# Mutating a nanobody against the PH domain of Rho guanine nucleotide exchange factor 2

An arginine projects from a strand of the PH domain of human Rho guanine nucleotide exchange factor 2, followed by a phenylalanine, a lysine and an aspartate. This stretch formed the center of the site for a nanobody binder. All structures and outcomes here were computed, and none was tested in the laboratory.

Target sequence: KLIHDGCLLWKTATGRFKDVLVLLMTDVLVFLQEKDQKYIFPTLDKPSVVSLQNLIVRDIANQEKGMFLISAAPPEMYEVHTASRDDRSTWIRVIQQSVR

Starting nanobody: QVQLVESGGGLVQAGGSLRLSCAASGIVYSIKEYGWYRQAPGKERELVAGINLRRNFPYYADSVKGRFTISRDNAKNTVYLQMNSLKPEDTAVYYCAADTSGGTKFDYWGQGTQVTVSS

Modelled complex:
Amino acid sequence: KLIHDGCLLWKTATGRFKDVLVLLMTDVLVFLQEKDQKYIFPTLDKPSVVSLQNLIVRDIANQEKGMFLISAAPPEMYEVHTASRDDRSTWIRVIQQSVR
Amino acid sequence: QVQLVESGGGLVQAGGSLRLSCAASGIVYSIKEYGWYRQAPGKERELVAGINLRRNFPYYADSVKGRFTISRDNAKNTVYLQMNSLKPEDTAVYYCAADTSGGTKFDYWGQGTQVTVSS
């Protein structure tokens, strides 16, 4: 059910970086934020649940910690940044392994 | 409640440097993110730089990358904006902002400090 999880930075449309917890599940990615010692679905600039169906993940040129999640459902592009280049490599690998 | 006070603005020639300060007081432990915005006459307020405190992650607008640096002094609850290689287009009122909610908007703002870059 849960395949991988970790904290990433979500880059909003206005250029801010928000701390989010990301859960890679069997068929979805889920974004959460901590508020008042609980995890909630964030009310940011894009939906917080992303289908893995037809999801494309790509690294960002010249940004070793950045990657794009190009989603079909919802039809959005997410820019997220990891803690390290190695962390990004792990995320890309596990997402690609989970996408069918 | 949070109060923010900017200082360090002034007149400087192109190519020069200034350091802005933003002193925070009140319930400062609730702050999750600081931002620096600027607004030139007749233009909308735009993000210049910010820092996510939980990740200690600074970020910048493309127009200032490599020239501006945001930093913190935790002991003084003060955020700085070091502005190097200043250009006339950097002329604006600079505002410090703080976010305690984690949402899409900053909820506390300073009164602003004028930066003027002459040719």
């Amino acid at each position: 059910k849960l395949i991988h999880d970790g904290c990433l930075l979500w880059k909003t449309a206005t250029g801010r970086f928000k701390d989010v917890l990301v859960l890679l599940m069997t068929d979805v990615l889920v974004f959460l934020q901590e508020k008042d010692q609980k995890y909630i679905f964030p009310t940011l600039d894009k939906p917080s649940v992303v289908s893995l169906q037809n999801l494309i993940v790509r690294d960002i040129a010249n940004q070793e910690k950045g990657m794009f999640l190009i989603s079909a459902a919802p039809p959005e592009m997410y820019e997220v940044h990891t803690a390290s280049r190695d962390d990004r490599s792990t995320w890309i690998r596990v997402i690609q392994q989970s996408v069918r | 409640q949070v109060q923010l006070v900017e200082s360090g603005g002034g007149l400087v020639q192109a190519g020069g440097s200034l350091r802005l300060s933003c002193a925070a007081s009140g319930i400062v432990y609730s702050i999750k993110e600081y931002g620096w915005y600027r607004q030139a006459p007749g233009k909308e307020r735009e993000l210049v730089a910010g820092i996510n405190l939980r990740r200690n992650f600074p970020y910048y607008a493309d127009s200032v990358k490599g020239r501006f640096t945001i930093s913190r002094d935790n002991a003084k609850n003060t955020v700085y904006l070091q502005m190097n290689s200043l250009k006339p287009e950097d002329t604006a009122v600079y505002y410090c902002a703080a976010d305690t909610s984690g949402g899409t908007k900053f909820d506390y703002w300073g009164q602003g400090t004028q930066v003027t870059v002459s040719s």

Numbering runs sequentially along each chain, without an antibody scheme. Initially, the nanobody's Glu33 (CDR1) and Asp99 (CDR3) formed salt bridges with target Arg16 and Lys18, while CDR2 lay against target Leu9, Phe17 and Asp19. Mutations always refer to the nanobody. Each design was built on, and compared with, the running best, at first the starting sequence.

## 1. Asp99Thr/Gly103Asp

Asp99Thr/Gly103Asp was predicted to bind more weakly. In CDR3, Asp99 had paired with target Arg16 and Lys18, and the Gly103 backbone had hydrogen-bonded to Lys18. The variant found no reliable placement, suggesting that an acid at 103 could not replace the one at 99.

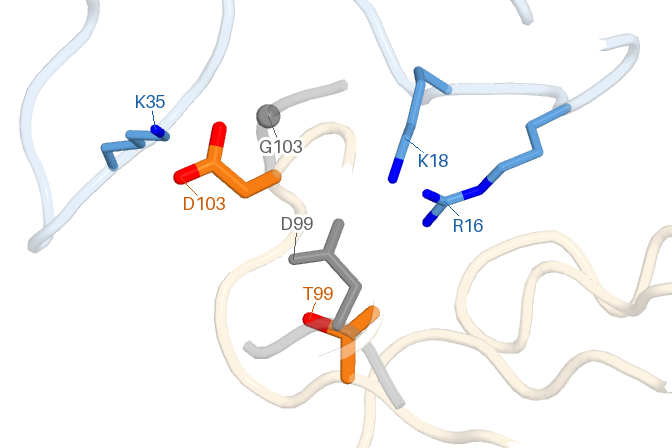
Asp99Thr/Gly103Asp near target Arg16, Lys18 and Lys35, with old side chains in gray, new ones in orange and target residues in blue. The close-ups each come from a single predicted structure, whose polar contacts are dashed; the description keeps to bonds found in a majority of the models.

## 2. Thr104Gln/Phe106Trp

Thr104Gln/Phe106Trp greatly improved predicted binding and became the running best. Gln104 kept threonine's backbone hydrogen bond to target Arg16 and its contact with Leu44, while also bonding to the Leu44 backbone and resting against Asp45. Trp106, also in CDR3, lay against Arg16 as phenylalanine had. Glutamine's longer reach and tryptophan's broader ring may both have helped.

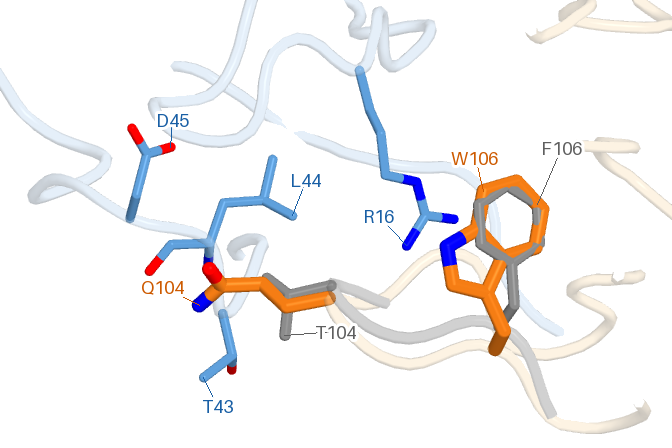
Thr104Gln/Phe106Trp with target Arg16, Thr43, Leu44 and Asp45.

## 3. Gly103Ala/Lys105Gln

With Gly103Ala/Lys105Gln, predicted binding was sharply reduced. Gly103 had bonded to target Lys18 through its backbone, whereas Lys105 only grazed Arg16. The model could not place the variant with certainty, and these contacts do not explain why.

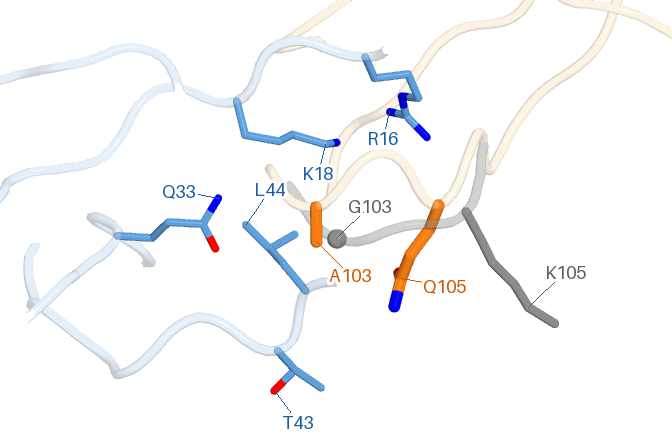
Gly103Ala/Lys105Gln overlaid on the earlier pose, near target Arg16, Lys18 and Gln33.

## 4. Arg55Met/Gly102Asp

Arg55Met/Gly102Asp was predicted to bind more tightly and took over as the running best. In CDR2, Met55 gave up arginine's salt bridge to target Asp19 and settled against Cys7 and Leu9, a surface suited to a flexible, nonpolar side chain. Nanobody Asn52 now hydrogen-bonded to Asp19. Asp102 gained a salt bridge to target Lys18, though it also sat near the negative Asp19.

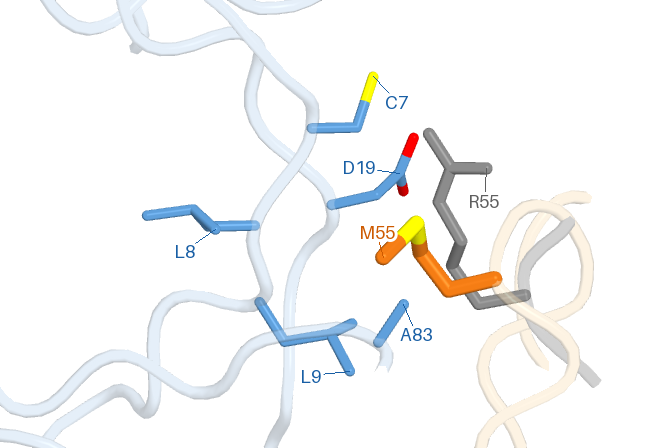
Arg55Met beside target Cys7, Leu9 and Asp19.

## 5. Asp102Asn/Gly103Tyr

Asp102Asn/Gly103Tyr left predicted binding essentially unchanged and was not kept. Asn102 lost both the attraction to target Lys18 and the repulsion from Asp19, and bonded to the Glu34 backbone. Tyr103 preserved the backbone bond to Lys18 while leaning on and hydrogen-bonding to target Lys35. Position 103 could evidently hold a large side chain.

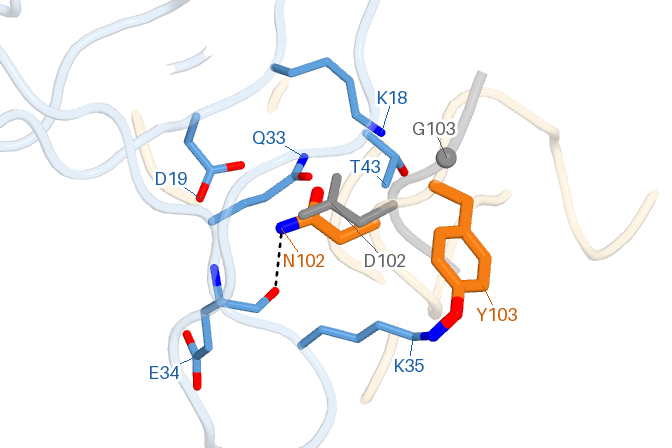
Asp102Asn/Gly103Tyr among target Lys18, Asp19, Glu34 and Lys35.

## 6. Glu33His/Tyr59Phe

Glu33His/Tyr59Phe was predicted to bind much more weakly. Glu33 had formed salt bridges with target Arg16 and Lys18, and Tyr59 in CDR2 had covered Arg16 and Phe17. No dependable pose emerged. Removing a negative charge beside basic residues seems a likelier cause than removing a hydroxyl.

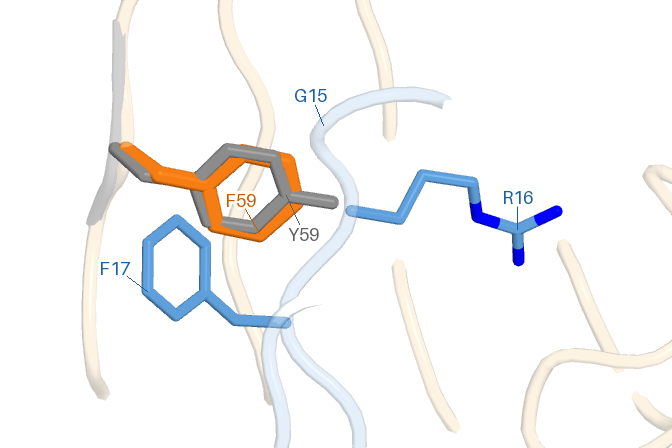
Tyr59Phe overlaid on the earlier pose, with target Gly15, Arg16 and Phe17.

## 7. Lys32Tyr/Arg54Tyr

Predicted binding fell with Lys32Tyr/Arg54Tyr. Lys32 in CDR1 had bonded to the backbone of target Glu34, but Tyr32 made no lasting contact. Tyr54 in CDR2 touched target Cys7 and Asp19 without arginine's salt bridges to Asp19 and Glu34. A neutral ring probably suited these acids less well.

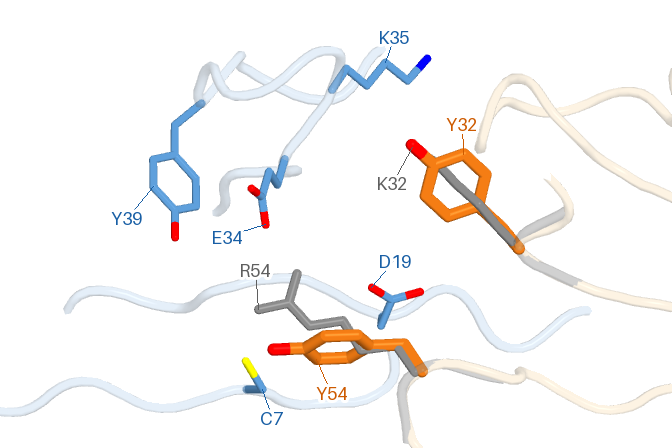
Lys32Tyr/Arg54Tyr near target Cys7, Asp19 and Glu34.

## 8. Met55Trp/Tyr59Glu

Met55Trp/Tyr59Glu reduced predicted binding substantially. Trp55 kept target Leu9 but exchanged Cys7 for Thr82 and Ala83, and Glu59 touched only Phe17, losing Arg16 despite its opposite charge. Nanobody Asn52 also let go of target Asp19, and Arg54 lost its salt bridge to Glu34. Extra bulk at 55 or the missing ring at 59 may have shifted CDR2.

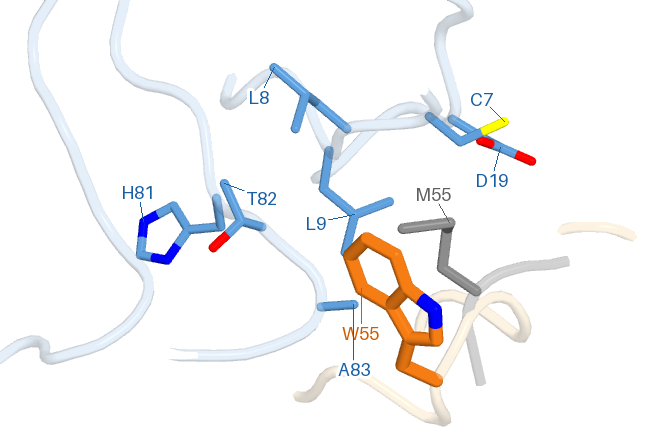
Met55Trp with target Cys7, Leu9, Thr82 and Ala83.

## 9. Ser101Gln/Trp106Tyr

Ser101Gln/Trp106Tyr was predicted to bind more weakly. Position 101 in CDR3 merely brushed target Lys35 with either side chain. Tyr106 stayed against Arg16 and added a hydrogen bond to it, so ring area may have mattered more than that bond.

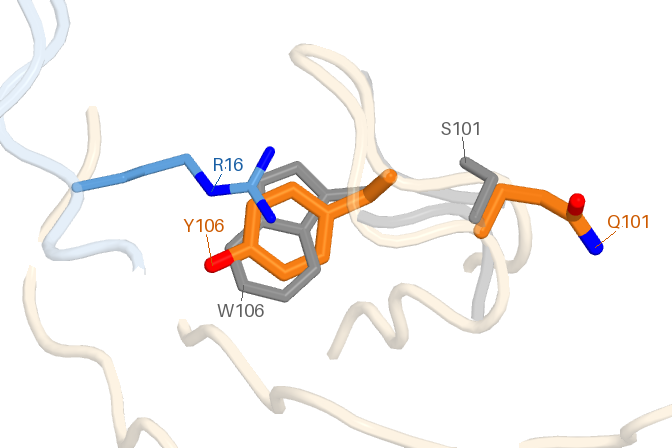
Ser101Gln/Trp106Tyr, shown with target Arg16.

## 10. Asn52Trp/Arg54Val

For Asn52Trp/Arg54Val, predicted binding dropped steeply. Asn52 had fitted against target Leu9 and bonded to Asp19 and the Phe17 backbone, while Arg54 had paired with Asp19 and Glu34. The variant had no well-defined placement. Tryptophan may have crowded the strand, and valine offered the acids no charge.

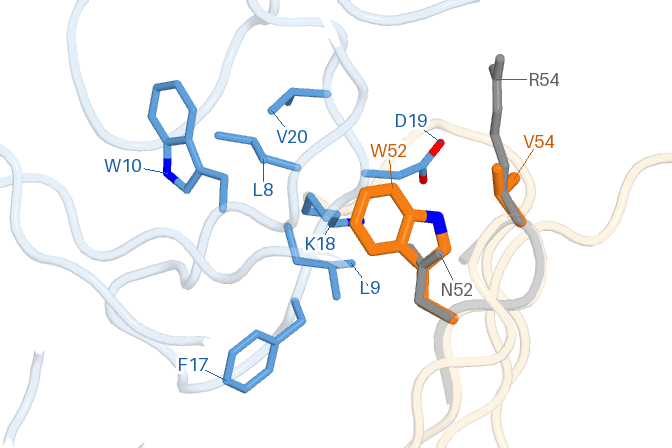
Asn52Trp/Arg54Val overlaid on the earlier pose, beside target Leu9, Phe17 and Asp19.

## 11. Lys32Leu/Asp102Gly

Lys32Leu/Asp102Gly improved predicted binding and became the running best. Leu32 lost lysine's bond to the target Glu34 backbone and made no persistent contact. The restored Gly102 kept the backbone bond to target Gln33, shedding both the Lys18 salt bridge and the repulsion from Asp19. Relief of that repulsion might have contributed, but the contacts give no clear explanation.

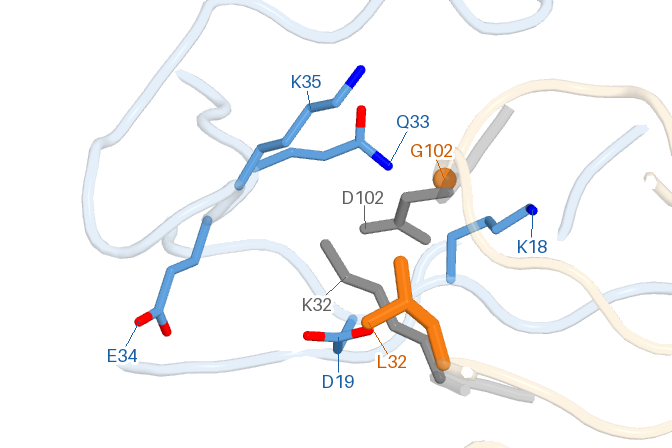
Lys32Leu/Asp102Gly near target Lys18, Asp19, Gln33 and Glu34.

## 12. Arg54Asp/Asp99Ser

Arg54Asp/Asp99Ser was predicted to bind far more weakly. The salt bridges from Arg54 to target Asp19 and from Asp99 to Arg16 and Lys18 were no longer possible, and the pose became uncertain. Asp54 would also have set an acid against acids.

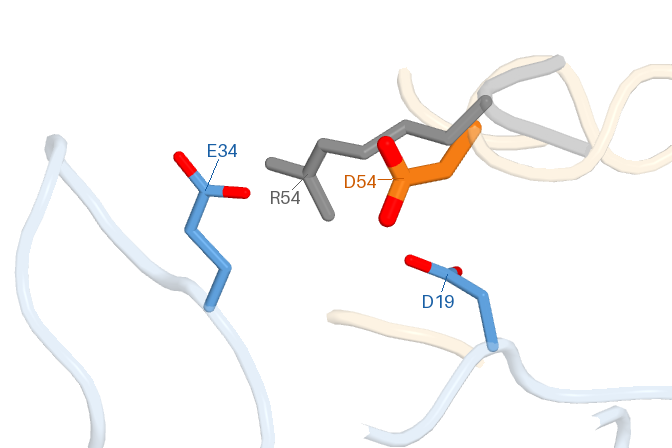
Arg54Asp overlaid on the earlier pose, with target Asp19 and Glu34.

## 13. Asn52Tyr/Asp99Asn

Asn52Tyr/Asp99Asn caused a large reduction in predicted binding. No convincing complex was modelled. Asparagine at 99 resembles aspartate in shape but lacks its charge for target Arg16 and Lys18. Tyrosine at 52 may have been too large to reproduce the bonds to Phe17 and Asp19.

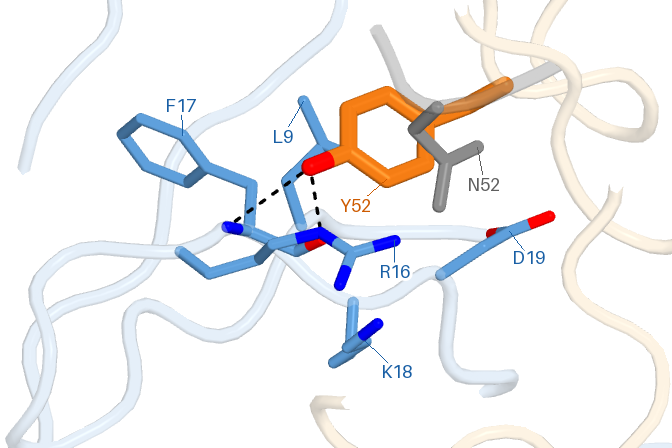
Asn52Tyr beside target Leu9, Phe17 and Asp19.

## 14. Arg54Asn/Tyr59Phe

Predicted binding was reduced by Arg54Asn/Tyr59Phe. Asn54 replaced the salt bridge to target Asp19 with a hydrogen bond and lost contact with Glu34. Phe59 still covered target Arg16 and Phe17, and also met Gly15. This points toward the lost charge here, and toward Glu33His as the main problem in design 6.

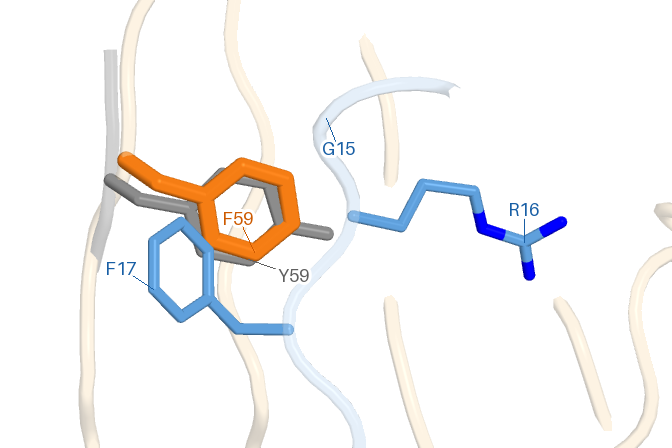
Tyr59Phe against target Gly15, Arg16 and Phe17.

## 15. Tyr59His/Asp99Gly

Tyr59His/Asp99Gly was predicted to bind much more weakly. Histidine offered a smaller ring to target Arg16 and Phe17, and glycine removed the acid facing Arg16 and Lys18. As in every design lacking Asp99, the placement was unreliable, although each of those carried a second mutation.

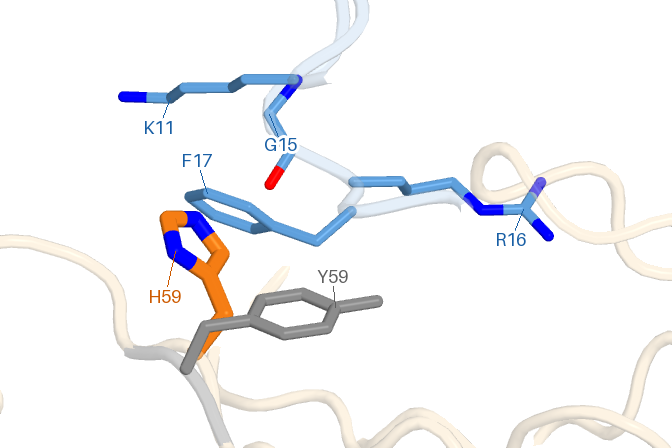
Tyr59His overlaid on the earlier pose, near target Gly15, Arg16 and Phe17.

## 16. Gly103Ala/Gln104Tyr

Gly103Ala/Gln104Tyr lowered predicted binding. Ala103 retained the backbone bond to target Lys18, so alanine here did not always disrupt the pose. Tyr104 kept glutamine's contacts, reached target Thr12 and Thr43, and hydrogen-bonded to Asp45. The broader contact does not account for the decline.

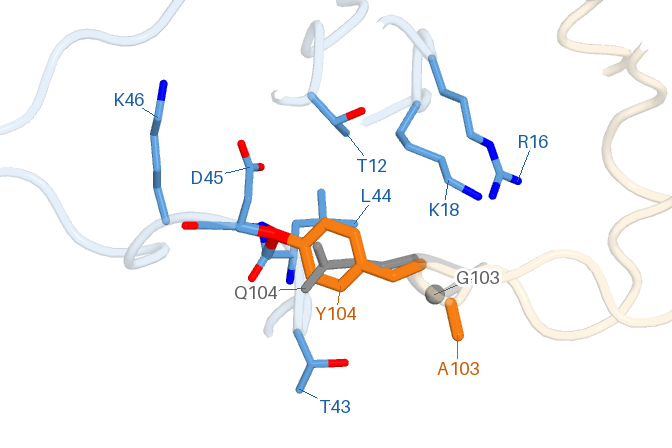
Gly103Ala/Gln104Tyr with target Thr12, Lys18, Thr43, Leu44 and Asp45.

## 17. Met55Ile/Trp106Glu

With Met55Ile/Trp106Glu, predicted binding was greatly reduced. The branched Ile55 kept target Leu9 but traded Cys7 for Asp19, and nanobody Asn52 no longer nestled against Leu9 and Asp19. Glu106 formed a salt bridge with target Arg16, which may have been a poor exchange for the ring that had covered it.

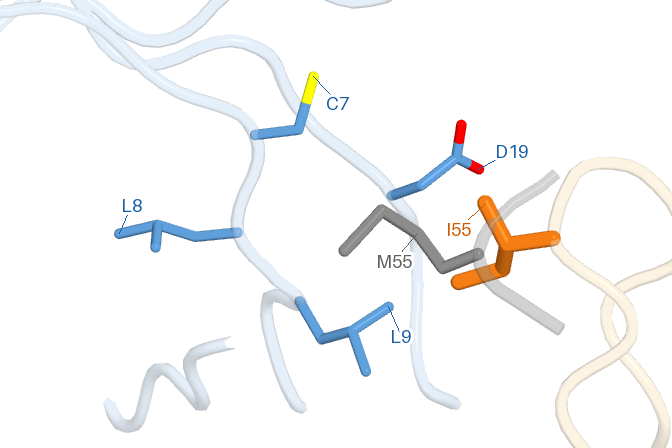
Met55Ile beside target Cys7, Leu9 and Asp19.

## What the predictions favor

Design 11 was the best overall, carrying Lys32Leu/Arg55Met/Thr104Gln/Phe106Trp relative to the start. It was predicted to bind much more tightly than the original, with a confidently modelled interface.

Final nanobody: QVQLVESGGGLVQAGGSLRLSCAASGIVYSILEYGWYRQAPGKERELVAGINLRMNFPYYADSVKGRFTISRDNAKNTVYLQMNSLKPEDTAVYYCAADTSGGQKWDYWGQGTQVTVSS

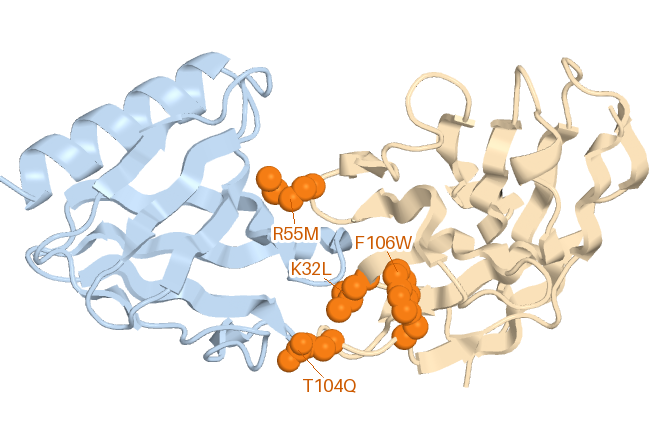
The final complex, with the target pale blue, the nanobody pale orange and side chains that differ from the start as orange spheres.

Because mutations came in pairs, preferences at single positions remain inferences. Around target Arg16 and Lys18, the predictions favor acids at nanobody positions 33 and 99, with aromatic rings at 59 and 106, the latter preferably tryptophan. Target Asp19 appears best served by a compact, polar Asn52 and a positive Arg54, and the Cys7 and Leu9 patch by a flexible Met55. In CDR3, the backbone at 102 to 104 bonds to target Gln33, Lys18 and Arg16. Glycines suffice at 102 and 103, and glutamine at 104 suits the target's Leu44 and Asp45 loop.

The predictions argue against removing the charges at 33, 54 or 99, putting bulky rings at 52, or replacing the rings at 59 and 106 with acids. An added salt bridge or hydrogen bond did not by itself signal tighter predicted binding.